The target is subunit Rpo11 of the DNA-directed RNA polymerase of Aeropyrum: MERLRIIRESRGSYVIQVYGEDHTLGTLLVEAIKRVSNPKLAYYEAVHPMEDIIQVYVKYEDDVDIKEVLRKASDYLLEVIGDFRRRYLEALERRGGGG

The starting binder is a nanobody (VHH): QVQLVESGGGLVQAGGSLRLSCAASGSSFRIFDVGWYRQAPGKQREVVATSNSGGTTYYADSVKGRFTISRDNDKNTVDLQMNNLKPEDTADYYCRAVVLLSDDYAEAYWGQGTQVTVSS

Structure prediction before any mutation:
Amino acid sequence: MERLRIIRESRGSYVIQVYGEDHTLGTLLVEAIKRVSNPKLAYYEAVHPMEDIIQVYVKYEDDVDIKEVLRKASDYLLEVIGDFRRRYLEALERRGGGG
Amino acid sequence: QVQLVESGGGLVQAGGSLRLSCAASGSSFRIFDVGWYRQAPGKQREVVATSNSGGTTYYADSVKGRFTISRDNDKNTVDLQMNNLKPEDTADYYCRAVVLLSDDYAEAYWGQGTQVTVSS
């Protein structure tokens, strides 16, 4: 099953279909895209009811390399998750180290 | 890489019929979604009829029962049969196709348009 498809609607205008995901990833991906690029418009919709597909709509003033934007967005999300994991493990060390 | 060419436009009297045809050509492509759109002078381009990859069709309310979209995946064509034409159907008609260029990437292509004029 294909997990992601990119549709170029026109110059600078893209729809990113993500399969098997919901509002959680949709929110994260839109925020990441805004952080790593400068879109004129970015938002997502969940495609209901039975398909578990979100669609992320991104529009830029000029055309962009959308695959590079998505790579940078995924790197940003990995950094955020990694930072959370580090803080969690530090909290565990403080409890375990007391023993 | 993919070219869409419309044909079949022209001048027709109200109540008449026209059949528009859109032919897709190029190398190494698969058509995913297709549709016909129109734009009257001073108006925004609007959807007329679409056919998705699963064979589901949609029609604008203004054309339901009068227009029929059909596609031939072997010939890479999509046609629009327009019956009982009205002056308000006067517009430039555009073919649009979403074409899979790879497993995870598609692009939308538009034809140059064909003019339909319906006189009273």

The site centers on a target strand running from L4 to E9. The binder's CDR3 lies along it, with residues 104, 106 and 108 hydrogen bonding backbone to backbone with target I6 and R8. Binder R96 forms a salt bridge with target E9, while binder F32 and L100 rest against target R5. Numbering is sequential along each chain, not an antibody scheme.

All structures and binding effects here are computed, and none is measured. Each variant is made from the incumbent, the best design so far, and only an improvement is carried forward. Substitutions always name binder residues.

## Positions 104 and 108

Binder D104 bonds to the backbone of target I6, and A108 to that of R8 while touching E9. Might D104->F/A108->E be expected to bind more poorly? Yes, far poorer binding is expected. No reliable pose emerges. A glutamate near target E9 could be repelled, but the phenylalanine may be equally responsible.

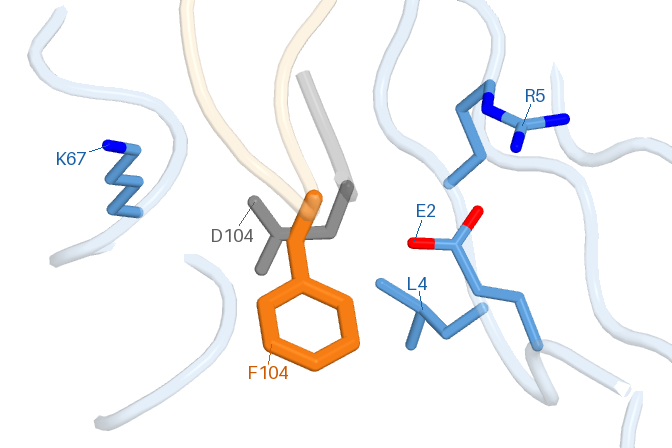
D104->F near target L4, R5 and K67, with the old side chain gray, the new one orange and target residues blue. Here and below, any dashes link polar atoms that lie close in one sampled model; the text follows the consensus of the predictions, so the two can differ.

## Glycine at 105

Binder Y105 lies against target I6 and R8. Would Y105->G change predicted binding? Yes, it becomes much weaker, and the model cannot place the binder with confidence. Glycine removes the side chain and loosens the backbone, probably costing both packing and strand shape.

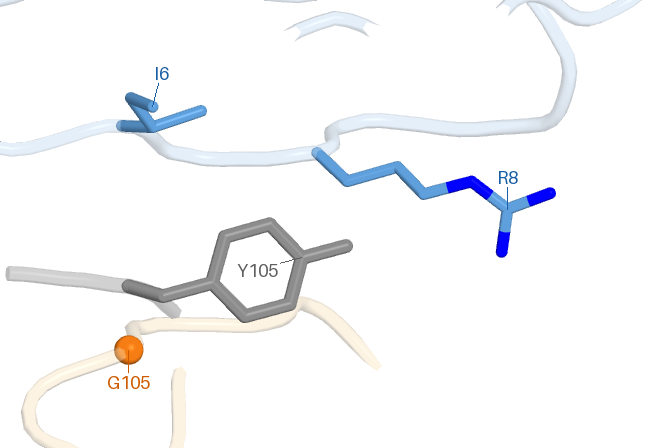
Y105->G laid onto the earlier pose, beside target I6 and R8.

## Proline at 104

Binder D104 holds target I6 through its backbone alone. What does D104->P do to predicted affinity? It rises, and this variant becomes the incumbent.

P104 keeps the bond and adds packing against target L4. Binder A106 gains contact with target R5 as L100 loses it, and binder F32 and D103 approach target E2, the latter with like charge. The ring plausibly supplies nonpolar surface and stiffens the loop in a suitable shape.

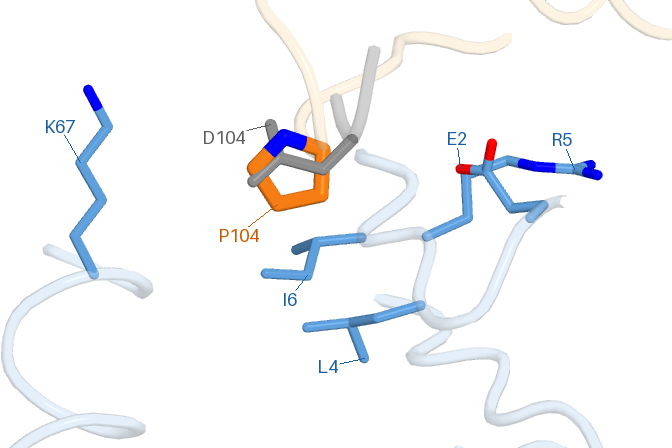
D104->P among target L4, R5 and I6.

## CDR1 and CDR3 together

Binder F32 touches target E2 and R5, V98 touches I7, and Y105 now meets I6 and K67. A106 packs against R5 and I7 and pairs with the backbone of I6 and R8. Might F32->W/V98->L/Y105->V/A106->Y be expected to bind more poorly? No; it should bind better, and it takes over as incumbent.

W32 has no steady contact, while L98 and V105 keep their predecessors' partners. Y106 retains the backbone pairing and R5 contact and hydrogen bonds to target E2. Binder S102 and D103 gain bonds to target K67, and framework W110 replaces R96 at target E9. Valine suits strands and tyrosine can cover an arginine, but no single substitution can claim the gain.

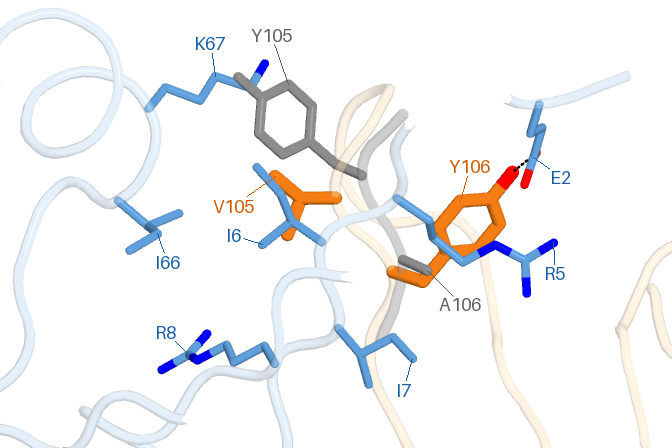
A106->Y and Y105->V beside target E2, R5, I6 and K67.

## Tyrosine at 107

Binder E107 packs against target R8 and forms a salt bridge with it. Would E107->Y alter predicted binding? Yes, it weakens greatly. Tyrosine still touches R8, but the salt bridge is gone. The arginine seems to need a well-placed polar partner more than an aromatic surface.

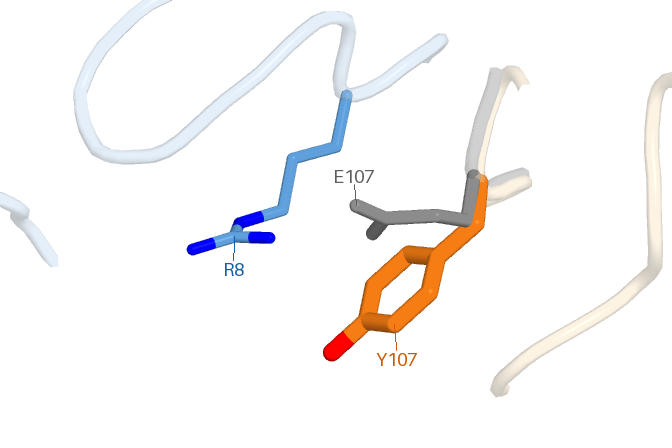
E107->Y beside target R8.

## Positions 33, 102, 104 and 106

Binder D33 forms a salt bridge with target R5, S102 bonds to K67, P104 engages L4 and I6, and Y106 spans E2, R5 and the strand backbone. How does predicted affinity respond to D33->Y/S102->N/P104->D/Y106->L? It falls sharply.

Y33 and N102 lose steady contact. D104 trades its strand contacts for a salt bridge to target K67, and L106 gains I7 but loses E2. Binder R96 also regains its salt bridge to target E9, yet these gains apparently cannot offset so many lost contacts.

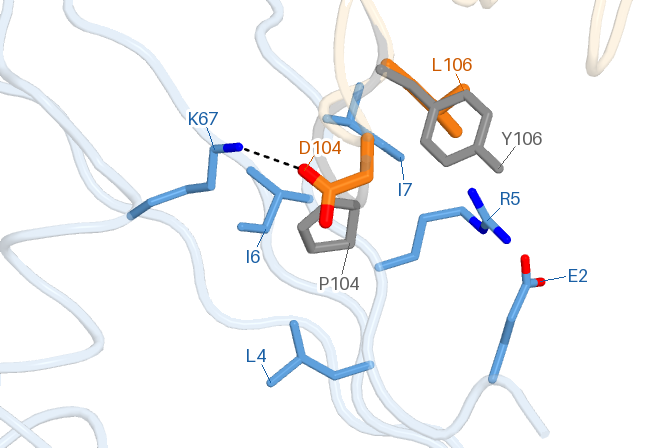
Y106->L and P104->D near target L4, R5, I7 and K67.

## Two isoleucines

Binder L101 only grazes target R8, while A108 pairs with its backbone and touches E9. Might L101->I/A108->I be expected to bind more poorly? Yes, much more poorly. I101 has no steady contact. I108 keeps the backbone bond but packs against I7 instead of E9, and binder W110 loses its bond to E9. Bulk at 108 may disturb this end of the site, though I101 could contribute.

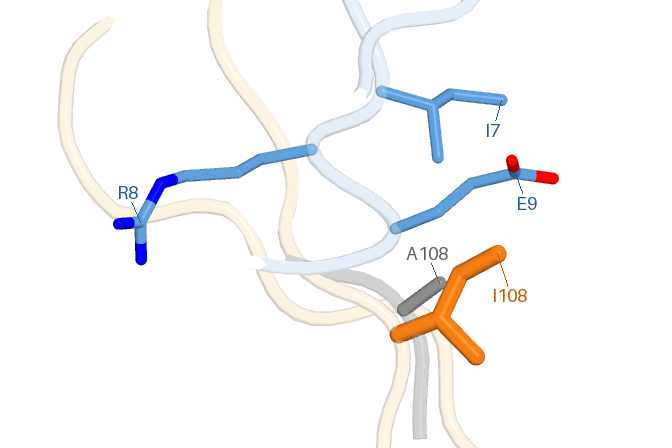
A108->I beside target I7, R8 and E9.

## Positions 103 and 107

Binder D103 has a backbone hydrogen bond to target K67, and E107 has its salt bridge with R8. Would D103->S/E107->Q change predicted binding? Yes, it strengthens, giving a new incumbent.

S103 keeps the K67 bond, Q107 hydrogen bonds to both the side chain and backbone of target R8, and binder P104 adds packing against target I6. An amide can donate and accept hydrogen bonds, which may make up for the lost charge, although the serine's share is unknown.

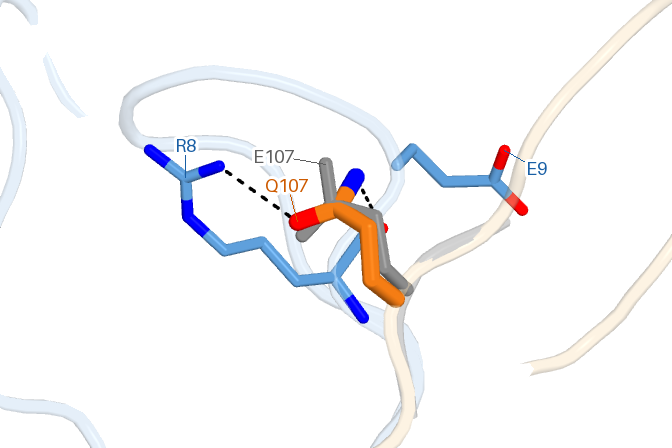
E107->Q beside target R8 and E9.

## Positions 58 and 106

Binder Y58, in CDR2, brushes target E51 in a loop. Y106 now lies against R5 and pairs with the strand, without its E2 bond. What becomes of predicted affinity with Y58->S/Y106->K? It drops steeply, and no dependable pose remains. Lysine beside target R5 would bring like charges together, a plausible cause that cannot be separated from losing Y58.

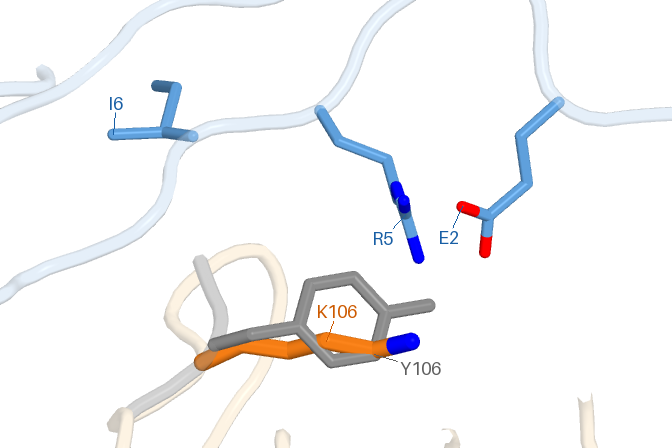
Y106->K laid onto the earlier pose, near target E2, R5 and I6.

## Positions 98, 101, 104 and 106

Binder L98 contacts target I7, L101 skims R8, P104 covers L4 and I6, and Y106 covers R5. Might L98->A/L101->I/P104->Y/Y106->F be expected to bind more poorly? Yes, by a wide margin. Without a trustworthy pose, contacts cannot explain the result. Shrinking L98 and replacing the proline are reasonable suspects, and F106 cannot be judged alone.

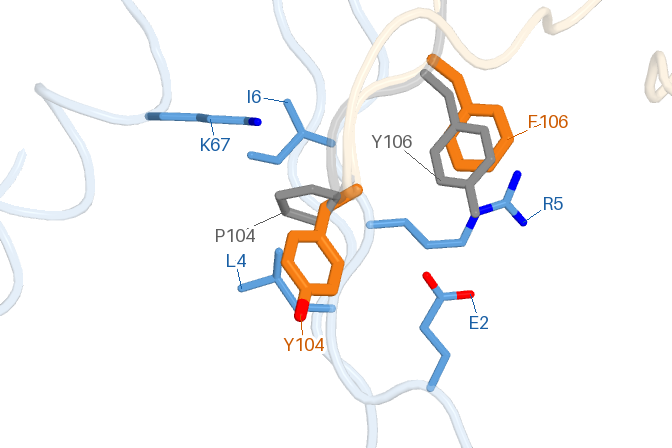
Y106->F and P104->Y near target L4, R5 and I6.

## Two phenylalanines

Binder L98 rests on target I7, and the backbone of S103 bonds to K67. Would L98->F/S103->F shift predicted binding? Yes, it is weaker. Both contacts survive, while binder R96 replaces W110 at target E9 and L101 presses closer to target R8. The rings may nudge the loop, but the contacts offer no clear explanation.

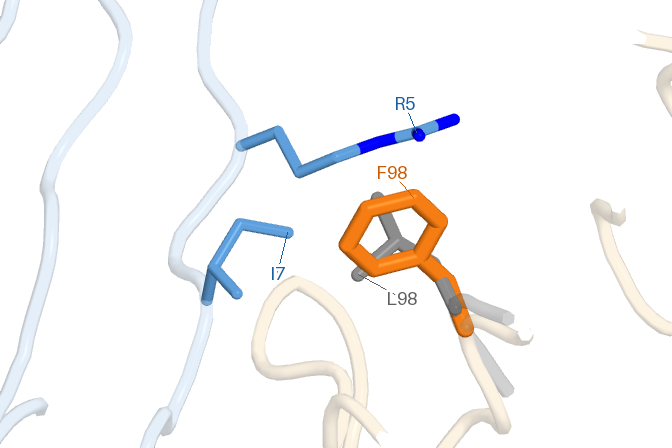
L98->F beside target R5 and I7.

## Positions 30 and 106

Binder R30, in CDR1, makes no lasting contact, whereas Y106 packs against target R5. Where does R30->S/Y106->A take predicted affinity? It falls. S30 also stays clear of the target, and A106 keeps the backbone bonds but loses the R5 packing. That loss is the likelier cause, though an indirect effect of S30 remains possible.

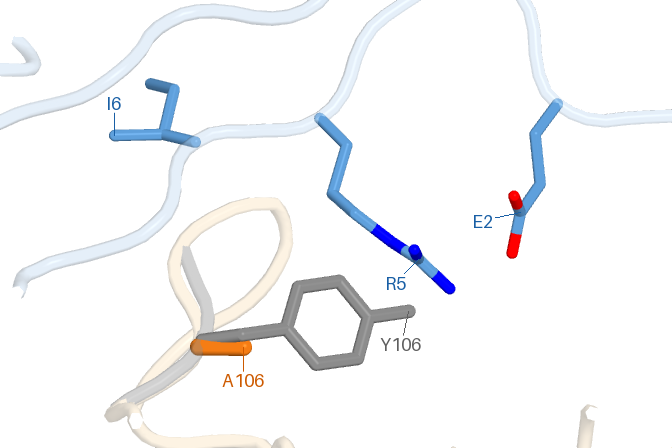
Y106->A near target E2, R5 and I6.

## Asparagine at 28

Binder S28, in CDR1, has no steady contact with the target. Might S28->N be expected to bind more poorly? No; binding should be similar, and the incumbent stays. N28 is also out of reach, so exchanging small polar residues here probably matters little.

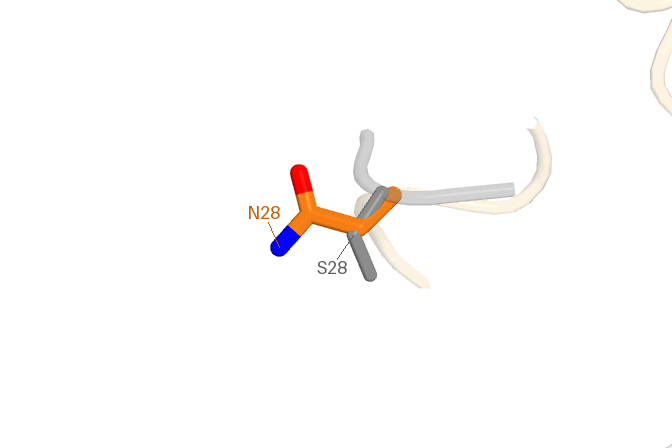
S28->N, with no target residue close enough to draw.

## Positions 101, 103, 104 and 106

Binder L101 brushes target R8, S103 bonds to K67, P104 sits against L4 and I6, and Y106 against R5. Would L101->F/S103->N/P104->T/Y106->R affect predicted binding? Yes, it is far weaker, with no credible pose. Losing the proline and putting a positive charge near target R5 could each hurt, but neither is tested alone.

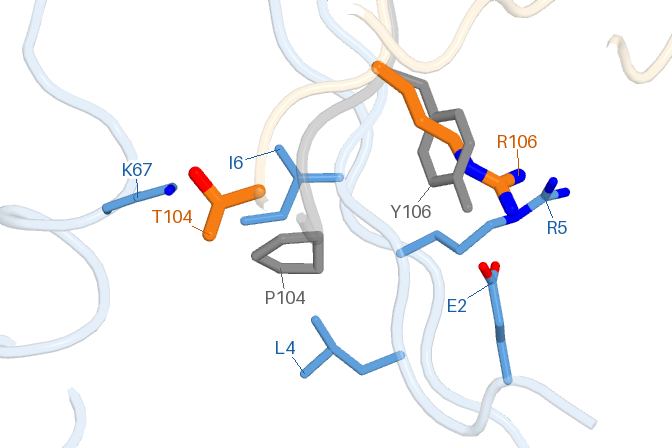
Y106->R and P104->T laid onto the earlier pose, near target L4, R5 and I6.

## Leucine at 104, asparagine at 108

Binder P104 packs against target L4 and I6, and A108 against E9. What happens to predicted affinity with P104->L/A108->N? It falls a long way.

Both backbone bonds persist, but L104 loses the packing. N108 gains a hydrogen bond to target E9 while binder W110 loses its own. Proline's shape may matter more than its nonpolar character, though the larger residue at 108 could also be responsible.

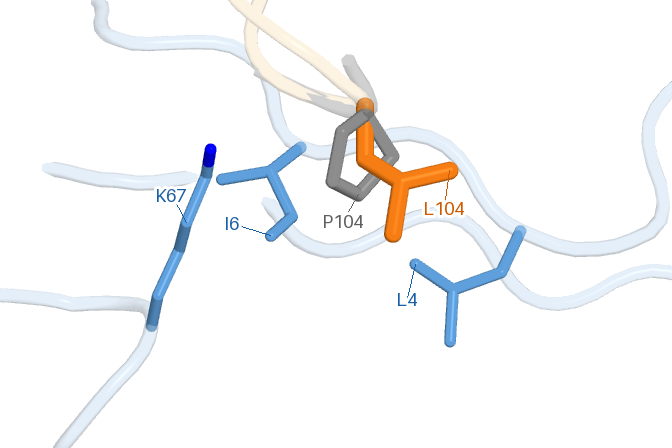
P104->L near target L4, I6 and K67.

## Phenylalanine at 58

Binder Y58 makes only glancing contact with target E51. Might Y58->F be expected to bind more poorly? No; binding should be about the same, so the incumbent remains. F58 grazes E51 just as lightly, suggesting that the hydroxyl contributes little.

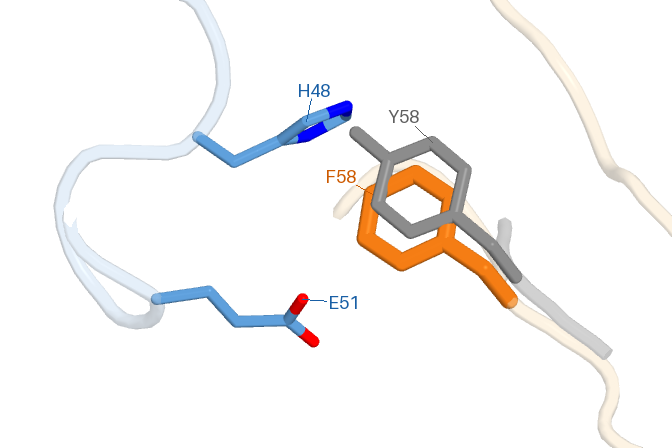
Y58->F near target H48 and E51.

## Positions 58, 98, 102 and 103

Binder Y58 skims target E51, L98 contacts I7, and S102 and S103 both bond to K67. Would Y58->A/L98->I/S102->F/S103->D change predicted binding? Yes, it weakens greatly.

I98 still meets I7, but A58 and D103 lose steady contact and F102 merely brushes K67. Binder R96 again replaces W110 at target E9. Losing both K67 bonds is a plausible cause. Since an earlier incumbent bonded to K67 through D103, aspartate alone need not be to blame.

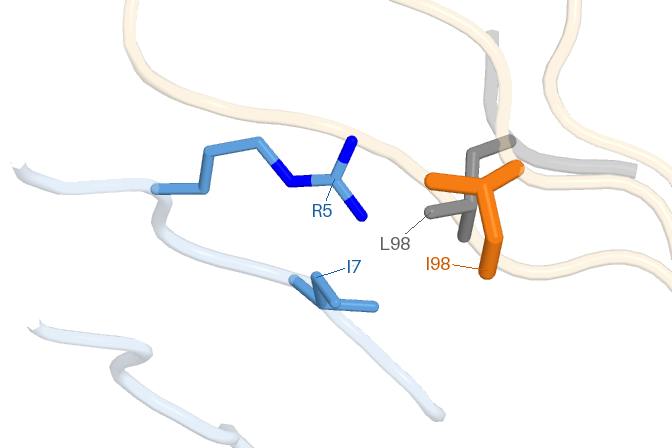
L98->I beside target R5 and I7.

## What the predictions favor

The best design carries F32->W/V98->L/D103->S/D104->P/Y105->V/A106->Y/E107->Q. It has a confidently modelled interface and is predicted to bind far better than the start.

Its sequence is: QVQLVESGGGLVQAGGSLRLSCAASGSSFRIWDVGWYRQAPGKQREVVATSNSGGTTYYADSVKGRFTISRDNDKNTVDLQMNNLKPEDTADYYCRALVLLSSPVYQAYWGQGTQVTVSS

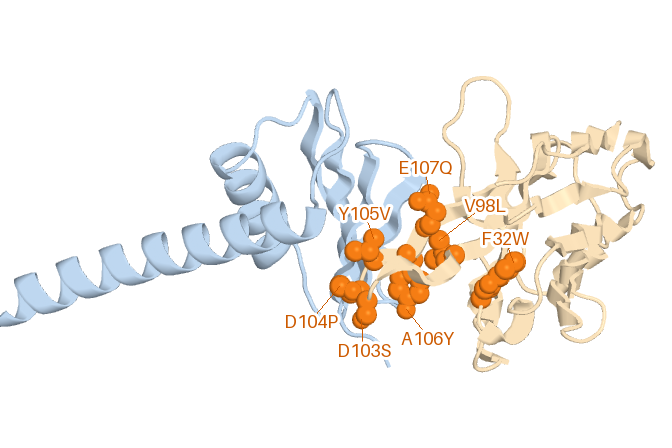
The final complex, with the target pale blue, the binder pale orange and side chains that differ from the start as orange spheres.

The predictions favor a CDR3 that pairs with the target strand, bonding to the backbone of I6 and R8 through binder positions 104, 106 and 108. They prefer proline at 104 against target L4 and I6, and a side chain such as valine at 105 against I6 and K67. Target R5 is served by binder Y106 and the acidic D33, and target R8 by a hydrogen bonding partner such as Q107.

Around this core, the best design has leucine at 98 on target I7, serines at 102 and 103 bonding to target K67, and a small alanine at 108, with binder W110 reaching target E9. Many of these preferences rest on combined substitutions and remain tentative. Conservative changes at binder 28 and 58 appear neutral.

The clearest things to avoid are glycine at 105 and tyrosine at 107. The predictions also discourage, less certainly, replacing P104, enlarging A108, putting bulk at 102, or placing a positive charge at 106 beside target R5.